Substitutions in a nanobody against a bacterial CGGC domain protein

The target was a bacterial CGGC domain-containing protein, possibly a single domain of it. Its binding site consisted of a short helical stretch, the loop that follows it, and loop residues from further along the chain.

Target sequence: MMTKVGIIGCKLRWDMGCPRYSSHVSCFLACMNKKGAFSNLEDPVVVSFCSCNGCPGKGRFEKAEIMKNDLKVDVIMLASCCYKPPKCTNIDQSARDIEEKLKIRVIRGTVTESCGEMSSKK

Starting nanobody sequence: EVQLVESGGGLVQPGGSLRLSCAASGFTFSSFKMSWVRQAPGKGLEWIGRIEPSGTTYYNPSLQSLVTISRDNSKNTLYLQMNSLRAEDTATYYCARPGRKGEDDFYWGQGTTVTVSS

This is the structural model for those sequences.
């Protein structure tokens, strides 16, 4: 069963480029190889990949809303770059807002599993 | 150990010019692309531009007419020339170097502060 994934990354890191080749290759390689946060997903496929519109996270919620409602993604992943120093100041609040208001699973990280605050079962 | 130290900030009048420097050590400077980023008081980070090892530059379109990035590999130094400065250019300016081997980490300097009066 395919898991449709939307990824939202950091605008600053998009503009600075991936350290290798000035591209966003790391998130796609992690998905293809089922590494990091993709390792626990069933047949993950990235169907949308975008950035916010500027610090701190401008437009992120609206992009998540489009991914859920129009593109019908199963899960939204906030890219690991949002959590790397300097960490996006509102990333954890954004994750909570998207999860609670859009009723969709949010995964905090892509190439790594240890990003930010994690949801827990209570 | 990778170190980046920005300098050249200070107080400047509107319409003035300023050249910032970033002294690099602890790595082969000529092999890395370098970026300039700024943060105005109370605002988010804003990318200014990037220079490749070859010397090719890329700029934030909103700033392209005001800034020029250059490098001197013999001095391990990155430069940012700013002209026609405005009050909204008041910010802390940082240089940044990408991480190695595809990691999404950057090394940052401590920043240098530019204040454009009035």
């Amino acid at each position: 069963m395919m898991t449709k994934v939307g990824i939202i990354g950091c605008k600053l890191r998009w503009d600075m480029g991936c350290p290798r080749y000035s591209s966003h290759v790391s998130c796609f390689l992690a998905c293809m190889n089922k590494k990091g946060a993709f390792s626990n997903l069933e047949d993950p496929v990235v169907v949308s990949f975008c950035s916010c519109n500027g610090c701190p996270g401008k437009g992120r919620f609206e992009k998540a809303e489009i991914m859920k409602n129009d593109l019908k993604v199963d899960v939204i992943m906030l890219a690991s770059c949002c959590y790397k120093p300097p960490k996006c100041t509102n990333i954890d609040q954004s994750a909570r807002d998207i999860e609670e208001k859009l009723k969709i699973r949010v995964i905090r990280g892509t190439v790594t599993e240890s990003c930010g605050e994690m949801s827990s079962k209570k | 150990e990778v170190q980046l130290v920005e300098s050249g900030g200070g107080l400047v009048q509107p319409g003035g010019s300023l050249r910032l420097s970033c002294a690099a050590s602890g790595f082969t400077f000529s092999s890395f692309k370098m970026s300039w980023v700024r943060q105005a008081p109370g605002k988010g980070l804003e990318w200014i531009g990037r220079i490749e090892p070859s010397g090719t530059t890329y700029y934030n379109p909103s700033l392209q007419s005001l800034v020029t990035i250059s490098r001197d590999n013999s001095k391990n130094t990155l430069y940012l020339q700013m002209n026609s400065l405005r009050a909204e250019d008041t910010a802390t300016y940082y240089c940044a170097r990408p991480g190695r081997k595809g990691e999404d980490d950057f090394y940052w300097g401590q920043g240098t502060t530019v204040t454009v009066s009035s």

Numbering is sequential along each chain and follows no antibody scheme. At the start, the binder's framework residues Val37, Leu45, Trp47 and Trp108 together covered target Leu12, Asp15 and Met16 in the helix, plus Pro86. In CDR1, Lys33 hydrogen-bonded to target Ser22. In CDR3, Pro98 rested on target Pro19, Asp105 on target Lys84, and Phe106 on target Arg13 and Met16.

All structures and binding outcomes here were computer predictions, not measurements. Each variant was a set of binder substitutions made on the baseline, meaning the best design up to that point.

1. The sequence containing proline 98 to alanine and phenylalanine 106 to tyrosine was predicted to bind more tightly. Ala98 gave up the proline's packing on target Pro19. Tyr106 kept the ring's contacts with target Arg13 and Met16, added Pro19 and Lys84, and hydrogen-bonded to the backbone of Gly17. The smaller residue at 98 may have let the ring settle in, although the two effects were not separated. This variant became the baseline.

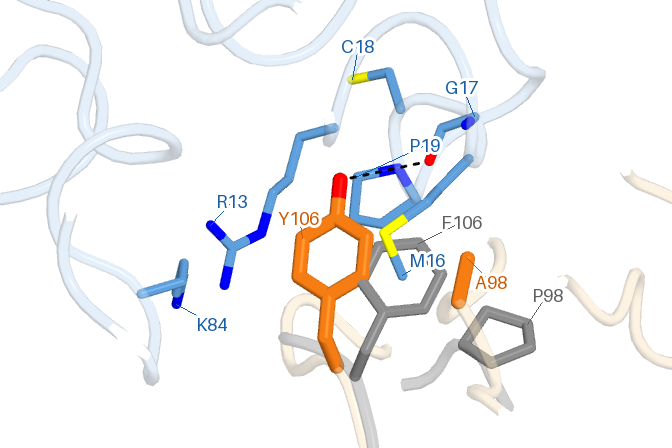
Proline 98 to alanine and phenylalanine 106 to tyrosine, with old side chains in gray, new ones in orange, and target residues including Arg13, Met16, Gly17 and Pro19 in blue. Throughout, dashed lines are the polar contacts of just the one model drawn; the text goes by what most predictions agree on, which may be fewer bonds.

2. Modelling arginine 100 to valine with aspartate 104 to glutamate suggested poorer binding. Both CDR3 positions only grazed the target before and after. Nearby, however, Asp105 switched its salt bridge from target Lys84 to Arg13, and Tyr106 lost its packing on that lysine, so the cost may have come from a rearranged loop.

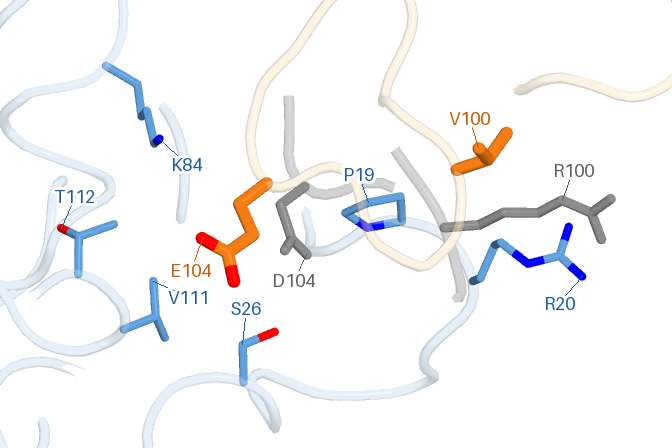
Arginine 100 to valine and aspartate 104 to glutamate, near target Pro19, Arg20, Lys84 and Val111.

3. Serine 35 to lysine with tyrosine 106 to phenylalanine, set against the baseline, left the baseline with a large predicted advantage. The variant could not be placed reliably on the target. Ser35 in CDR1 had sat just beside target Met16, where a long, charged side chain would plausibly fit badly, and phenylalanine lacked the hydroxyl for the bond to target Gly17.

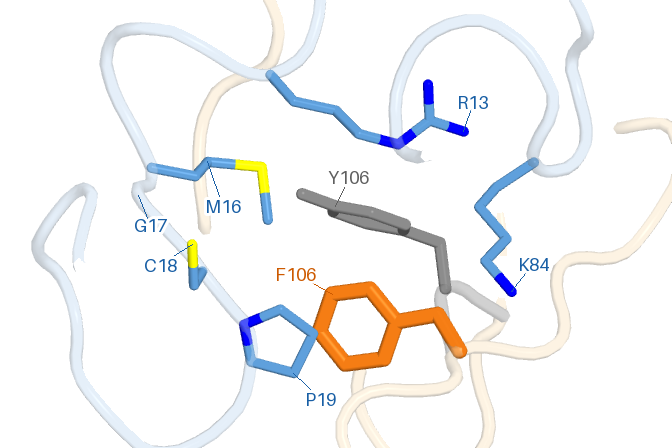
Tyrosine 106 to phenylalanine, with target Arg13, Met16, Gly17 and Pro19.

4. The binder carrying lysine 33 to alanine and aspartate 105 to leucine fell far short of the baseline in predicted binding. No dependable complex emerged. The substitutions removed the groups that had hydrogen-bonded to target Ser22 and paired with target Lys84, and losing both polar links at once may have been too much.

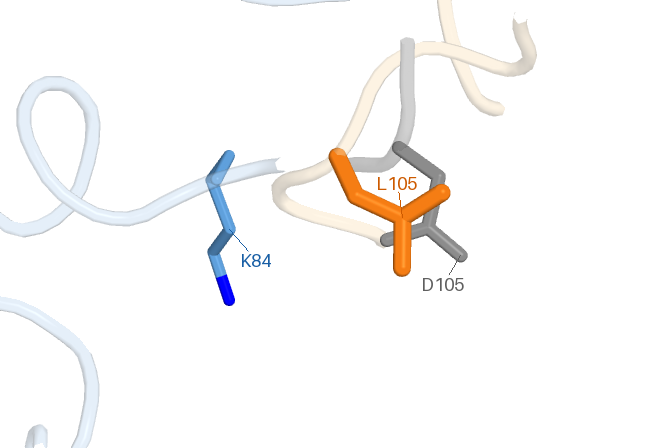
Aspartate 105 to leucine, beside target Lys84.

5. With glycine 99 to valine and lysine 101 to phenylalanine, predicted affinity decreased. Phe101 lay against target Tyr21 as the lysine had, while Val99 lost the glycine's light touch on target Pro19. Tyr106 also came off target Lys84, and Trp108 lost a hydrogen bond to the backbone of target Pro85. A branched residue in place of glycine may have restricted the shape of CDR3.

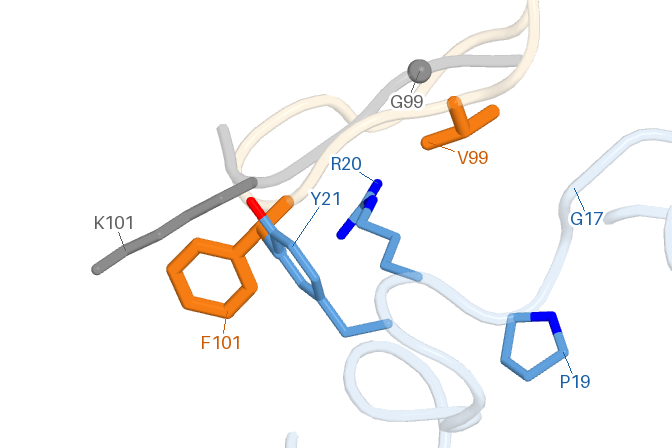
Glycine 99 to valine and lysine 101 to phenylalanine, near target Pro19, Arg20 and Tyr21.

6. The sequence containing lysine 33 to arginine and tyrosine 106 to phenylalanine was predicted to bind about as tightly as the baseline, which was retained. Arg33 preserved the hydrogen bond to target Ser22. Phe106 still covered target Arg13, Met16 and Pro19 but lost Gly17 and Lys84, and Asp105 moved its salt bridge to target Arg13. Unless the arginine compensated, the tyrosine hydroxyl mattered little here, which made Lys35 the likelier problem in variant 3.

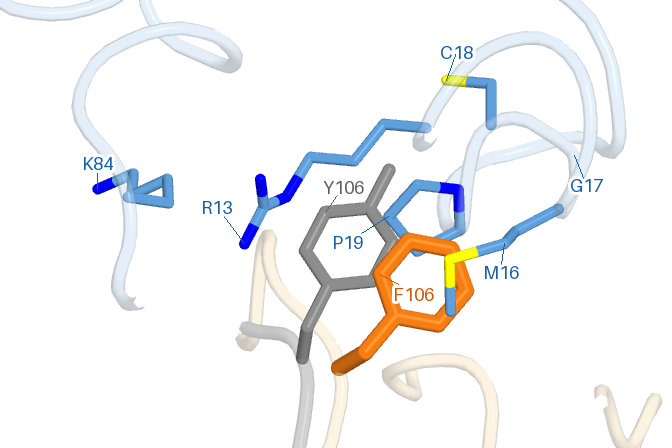
Tyrosine 106 to phenylalanine, among target Arg13, Met16, Gly17, Pro19 and Lys84.

7. Modelling arginine 50 to valine, aspartate 104 to serine and tyrosine 106 to glutamine suggested much poorer binding, with no trustworthy bound arrangement. Arg50 in CDR2 had bonded to the backbone of target Asp15 and leaned on Met16, which the binder's Tyr106 also covered. Removing both from the helix probably mattered more than changing the peripheral Asp104.

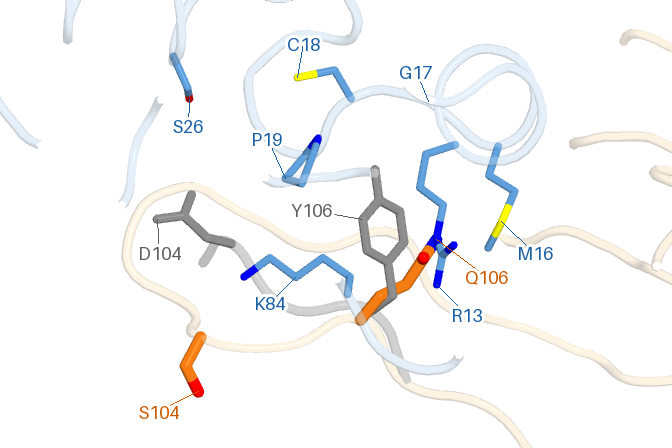
Tyrosine 106 to glutamine and aspartate 104 to serine, overlaid on the earlier design's pose, with target Arg13, Met16, Pro19 and Lys84.

8. Comparing alanine 96 to tryptophan plus aspartate 105 to tyrosine with the baseline, the prediction strongly favored the baseline. The variant's position on the target was unresolved. Ala96, at the base of CDR3, had been just within reach of target Met16, so tryptophan may have crowded that spot. Tyrosine at 105 also had no charge to pair with target Lys84.

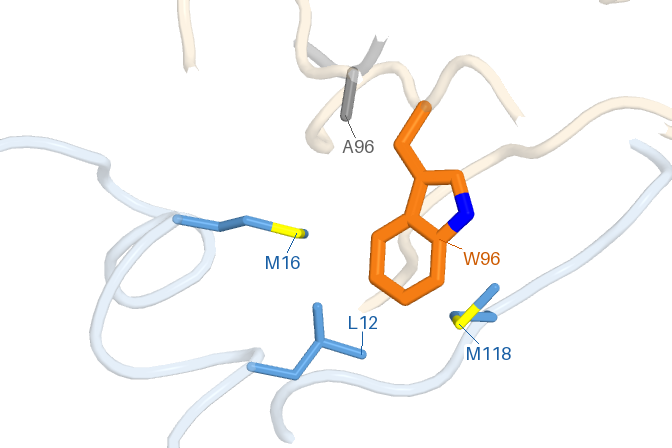
Alanine 96 to tryptophan, with target Leu12, Met16 and Met118.

9. The binder carrying alanine 98 to serine and tyrosine 106 to lysine greatly underperformed the baseline in predicted binding. There was no reliable structure to inspect. Lysine replaced a broad ring with a positive charge near target Arg13 and Lys84, a likely source of repulsion, while serine added polarity beside target Met16.

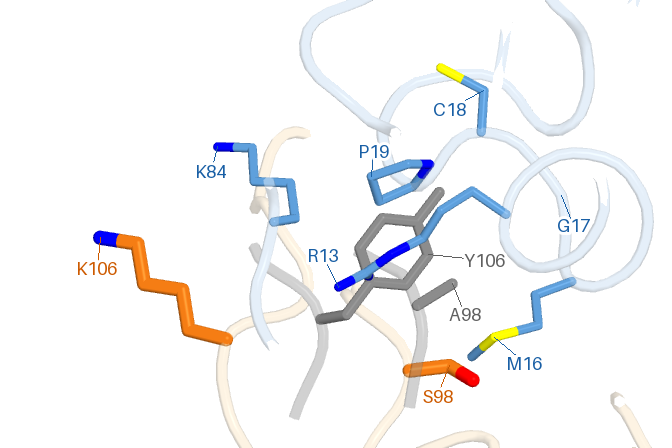
Alanine 98 to serine and tyrosine 106 to lysine, with target Arg13, Met16, Gly17 and Lys84.

10. With lysine 101 to aspartate and aspartate 105 to tryptophan, computed affinity fell. Asp101 exchanged packing on target Tyr21 for a hydrogen bond to its backbone. Trp105 reached target Pro85, Glu117, Met118 and Lys122, but the salt bridge to target Lys84 disappeared, as did Tyr106's contact with that residue. The new packing, mostly near the end of the target chain, apparently did not repay those losses.

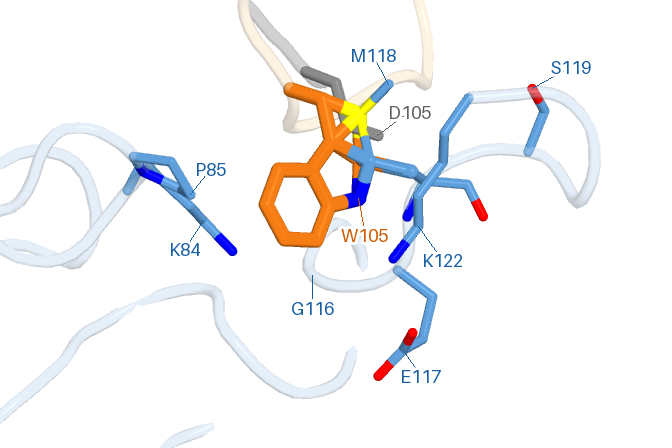
Aspartate 105 to tryptophan, with target Lys84, Pro85, Glu117, Met118 and Lys122.

11. The sequence containing alanine 98 to phenylalanine and aspartate 104 to tryptophan was predicted to bind more loosely, and its placement was uncertain. Ala98 had lightly touched target Met16 and Gly17, and Asp104 had skimmed target Pro19, Ser26 and Lys84. Light contact need not mean spare room, and either large ring may have been hard to accommodate.

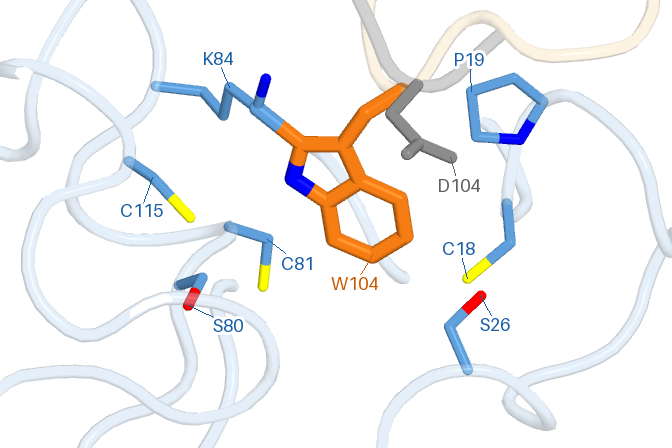
Aspartate 104 to tryptophan, near target Pro19, Ser26 and Lys84.

12. Modelling lysine 101 to glycine with glycine 102 to alanine suggested better binding. Gly101 gave up the packing on target Tyr21 and only brushed Pro19 and Arg20, while position 102 made no consistent contact in either form. The contacts did not explain the gain, though moving the glycine along by one place may have eased the CDR3 turn. Both substitutions joined the baseline.

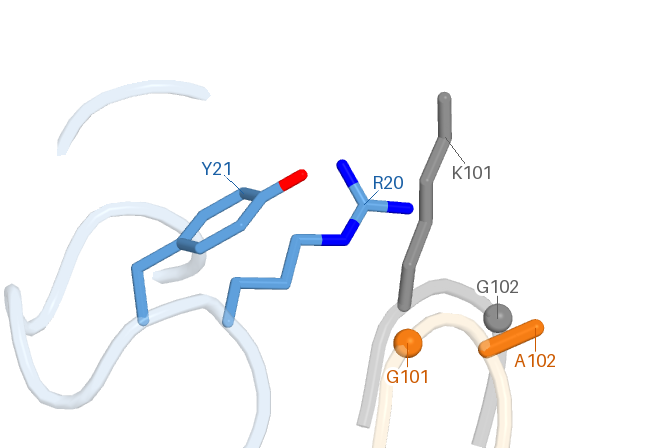
Lysine 101 to glycine and glycine 102 to alanine, near target Arg20 and Tyr21.

13. Arginine 50 to histidine with arginine 100 to tryptophan lost to the baseline by a wide predicted margin. The shorter His50 made no bond to the backbone of target Asp15 and scarcely reached Met16, and Trp100 found no stable partner. Lys33 also left target Ser22 for the Met16 backbone. Lost reach at position 50 was a plausible cause, but it was not tested alone.

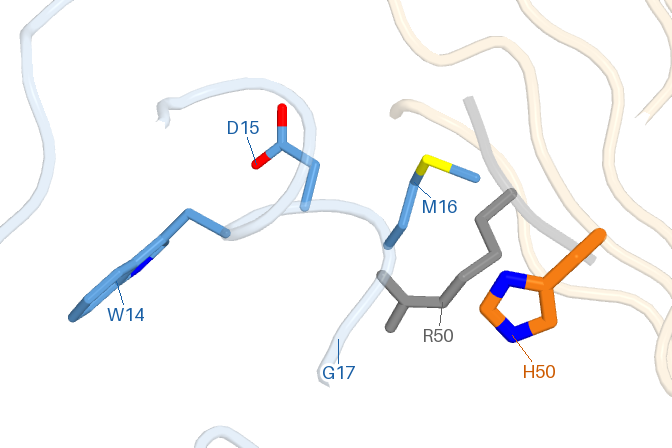
Arginine 50 to histidine, with target Trp14, Asp15, Met16 and Gly17.

14. The binder carrying lysine 33 to tryptophan, proline 53 to phenylalanine and glutamate 103 to glycine outperformed the baseline in predicted binding. Trp33 traded the hydrogen bond to target Ser22 for packing across Gly17, Tyr21 and Ser22. In CDR2, Phe53 also met target Tyr21, where proline had made no lasting contact, while Gly103 lost a faint touch on target Pro19. Ser35 and Val37 closed onto target Met16 as Arg50 eased off it, and Ala98 settled on target Gly17. The two rings probably suited the flat surfaces offered by a tyrosine and a glycine. All three substitutions were carried forward.

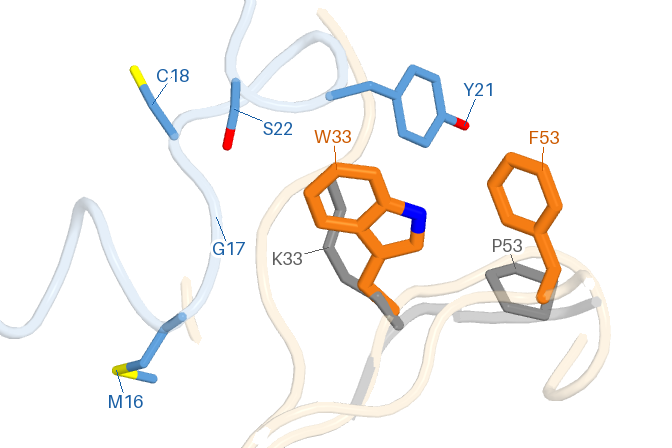
Lysine 33 to tryptophan and proline 53 to phenylalanine, with target Gly17, Tyr21 and Ser22.

15. With arginine 100 to asparagine and tyrosine 106 to valine, predicted affinity dropped sharply. In this baseline, Arg100 shared a main-chain hydrogen bond with target Arg20, and Tyr106 bonded to the backbones of target Arg13 and Gly17. All of these bonds vanished. Val106 still touched target Arg13 and Met16 but seemed too small to replace the ring, and Ser35 and Val37 lost their packing on target Met16.

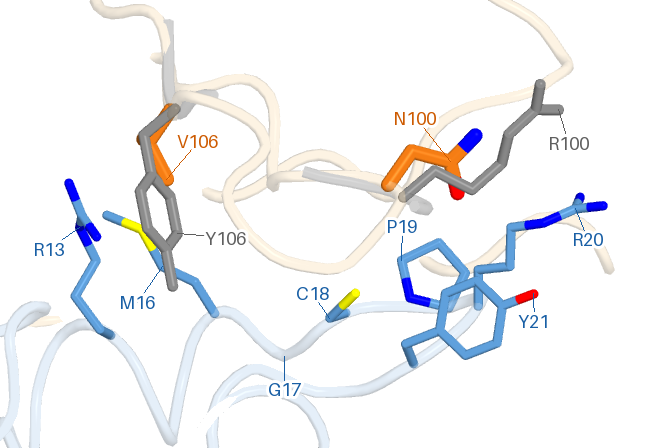
Arginine 100 to asparagine and tyrosine 106 to valine, with target Arg13, Met16, Gly17 and Arg20.

16. The sequence containing tryptophan 33 to methionine and aspartate 105 to glutamate was predicted to bind less tightly. Met33 retained target Gly17 but lost Tyr21 and Ser22, consistent with a narrow side chain covering less of the loop. Glu105 kept the negative charge yet failed to hold the salt bridge to target Lys84, and Tyr106 lost its bond to the target Arg13 backbone.

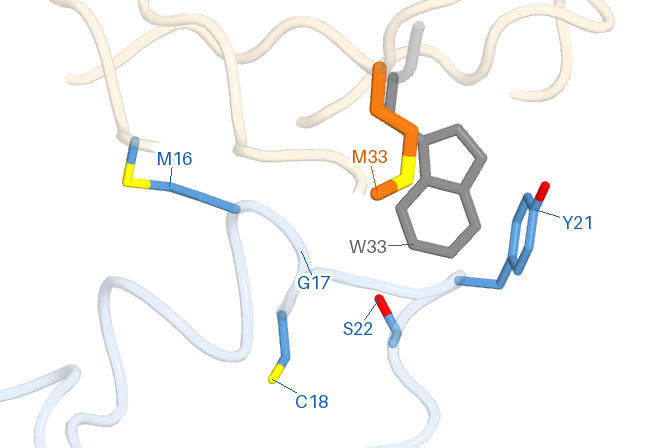
Tryptophan 33 to methionine, with target Gly17, Tyr21 and Ser22.

17. Modelling arginine 100 to lysine with tyrosine 106 to histidine suggested far poorer binding. Lys100 lost the main-chain bond to target Arg20, and His106 kept only target Met16. The binder shifted, with Trp33 sliding from target Tyr21 and Ser22 to Cys18 and Pro19. Keeping a charge at 100 and a ring at 106 was apparently not enough to preserve the fit.

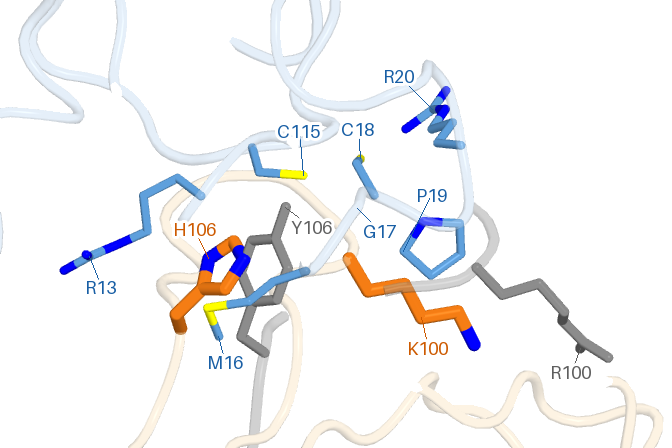
Arginine 100 to lysine and tyrosine 106 to histidine, with target Arg13, Met16, Gly17 and Arg20.

18. Serine 35 to tryptophan, alanine 96 to tyrosine and aspartate 105 to valine, weighed against the baseline, left the baseline far ahead in predicted binding. No convincing complex was obtained. Two small residues beside target Met16 had become bulky ones, probably obstructing it, and valine could not form the salt bridge to target Lys84.

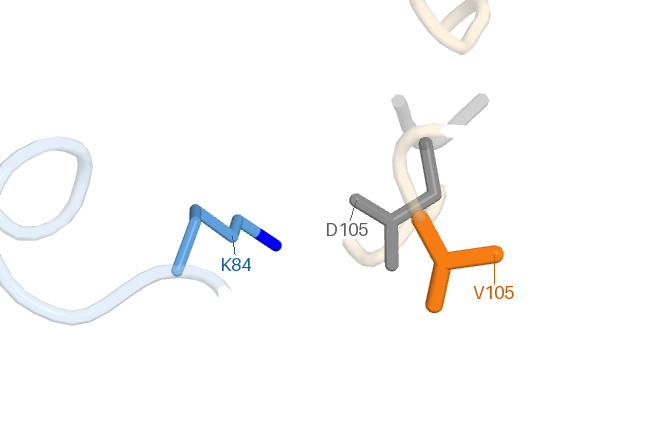
Aspartate 105 to valine, overlaid on the earlier design's pose, beside target Lys84.

19. The binder carrying alanine 98 to valine and tyrosine 106 to valine performed far below the baseline in predicted binding. Val98 contacted target Met16 and Pro19 instead of Gly17, and Val106 again lacked the tyrosine's hydrogen bonds. The binder moved, breaking the bonds from Trp47 to target Asp15 and from Arg100 to target Arg20. Together with variant 15, this suggested that valine was a poor fit at 106.

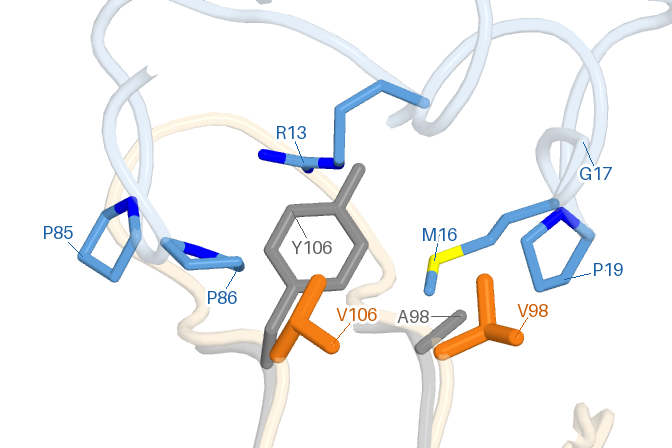
Alanine 98 to valine and tyrosine 106 to valine, with the old binder overlaid on the new pose, near target Arg13, Met16, Gly17 and Pro19.

The best design overall was variant 14, which differed from the start by Trp33, Phe53, Ala98, Gly101, Ala102, Gly103 and Tyr106. Its predicted binding was far better than the starting nanobody's, with moderate confidence in the modelled interface.

Final sequence: EVQLVESGGGLVQPGGSLRLSCAASGFTFSSFWMSWVRQAPGKGLEWIGRIEFSGTTYYNPSLQSLVTISRDNSKNTLYLQMNSLRAEDTATYYCARAGRGAGDDYYWGQGTTVTVSS

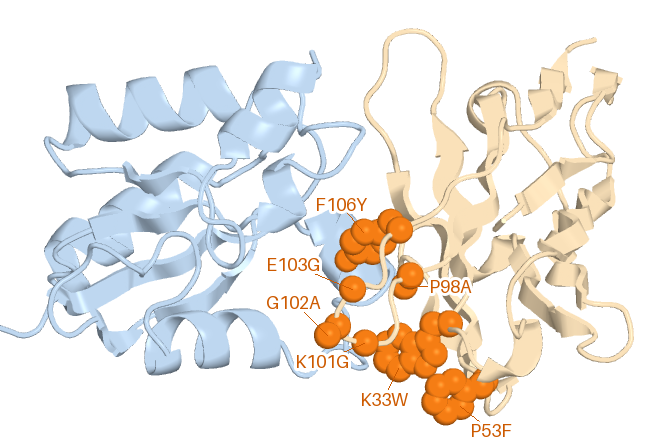
The whole final complex, with the target in pale blue, the binder in pale orange, and side chains that differ from the start as orange spheres.

For this target, the predictions favored a binder that surrounded the helix without crowding it. Binder Val37, Leu45, Trp47 and Trp108, which were never varied, supplied a hydrophobic surface for target Leu12 and Met16, with small residues close by at 35, 96 and 98. Position 106 did best with a six-membered aromatic ring: tyrosine offered bonds to the target backbone, although a variant with phenylalanine tied. Broad aromatics at 33 and 53 suited the target loop around Tyr21. The favored polar links ran from Arg50 to the target Asp15 backbone, from the Arg100 main chain to target Arg20, and from Asp105 to target Lys84, with small residues at binder positions 101 to 103.

The predictions disfavored bulk or charge at 35, large side chains at 96 and 98, and glutamine, lysine, valine or histidine at 106. Every variant replacing Arg50, Arg100, Asp104 or Asp105 also lost ground, even when the charge was kept. Because the substitutions always came in groups, these preferences were inferences from combinations, and no position was isolated.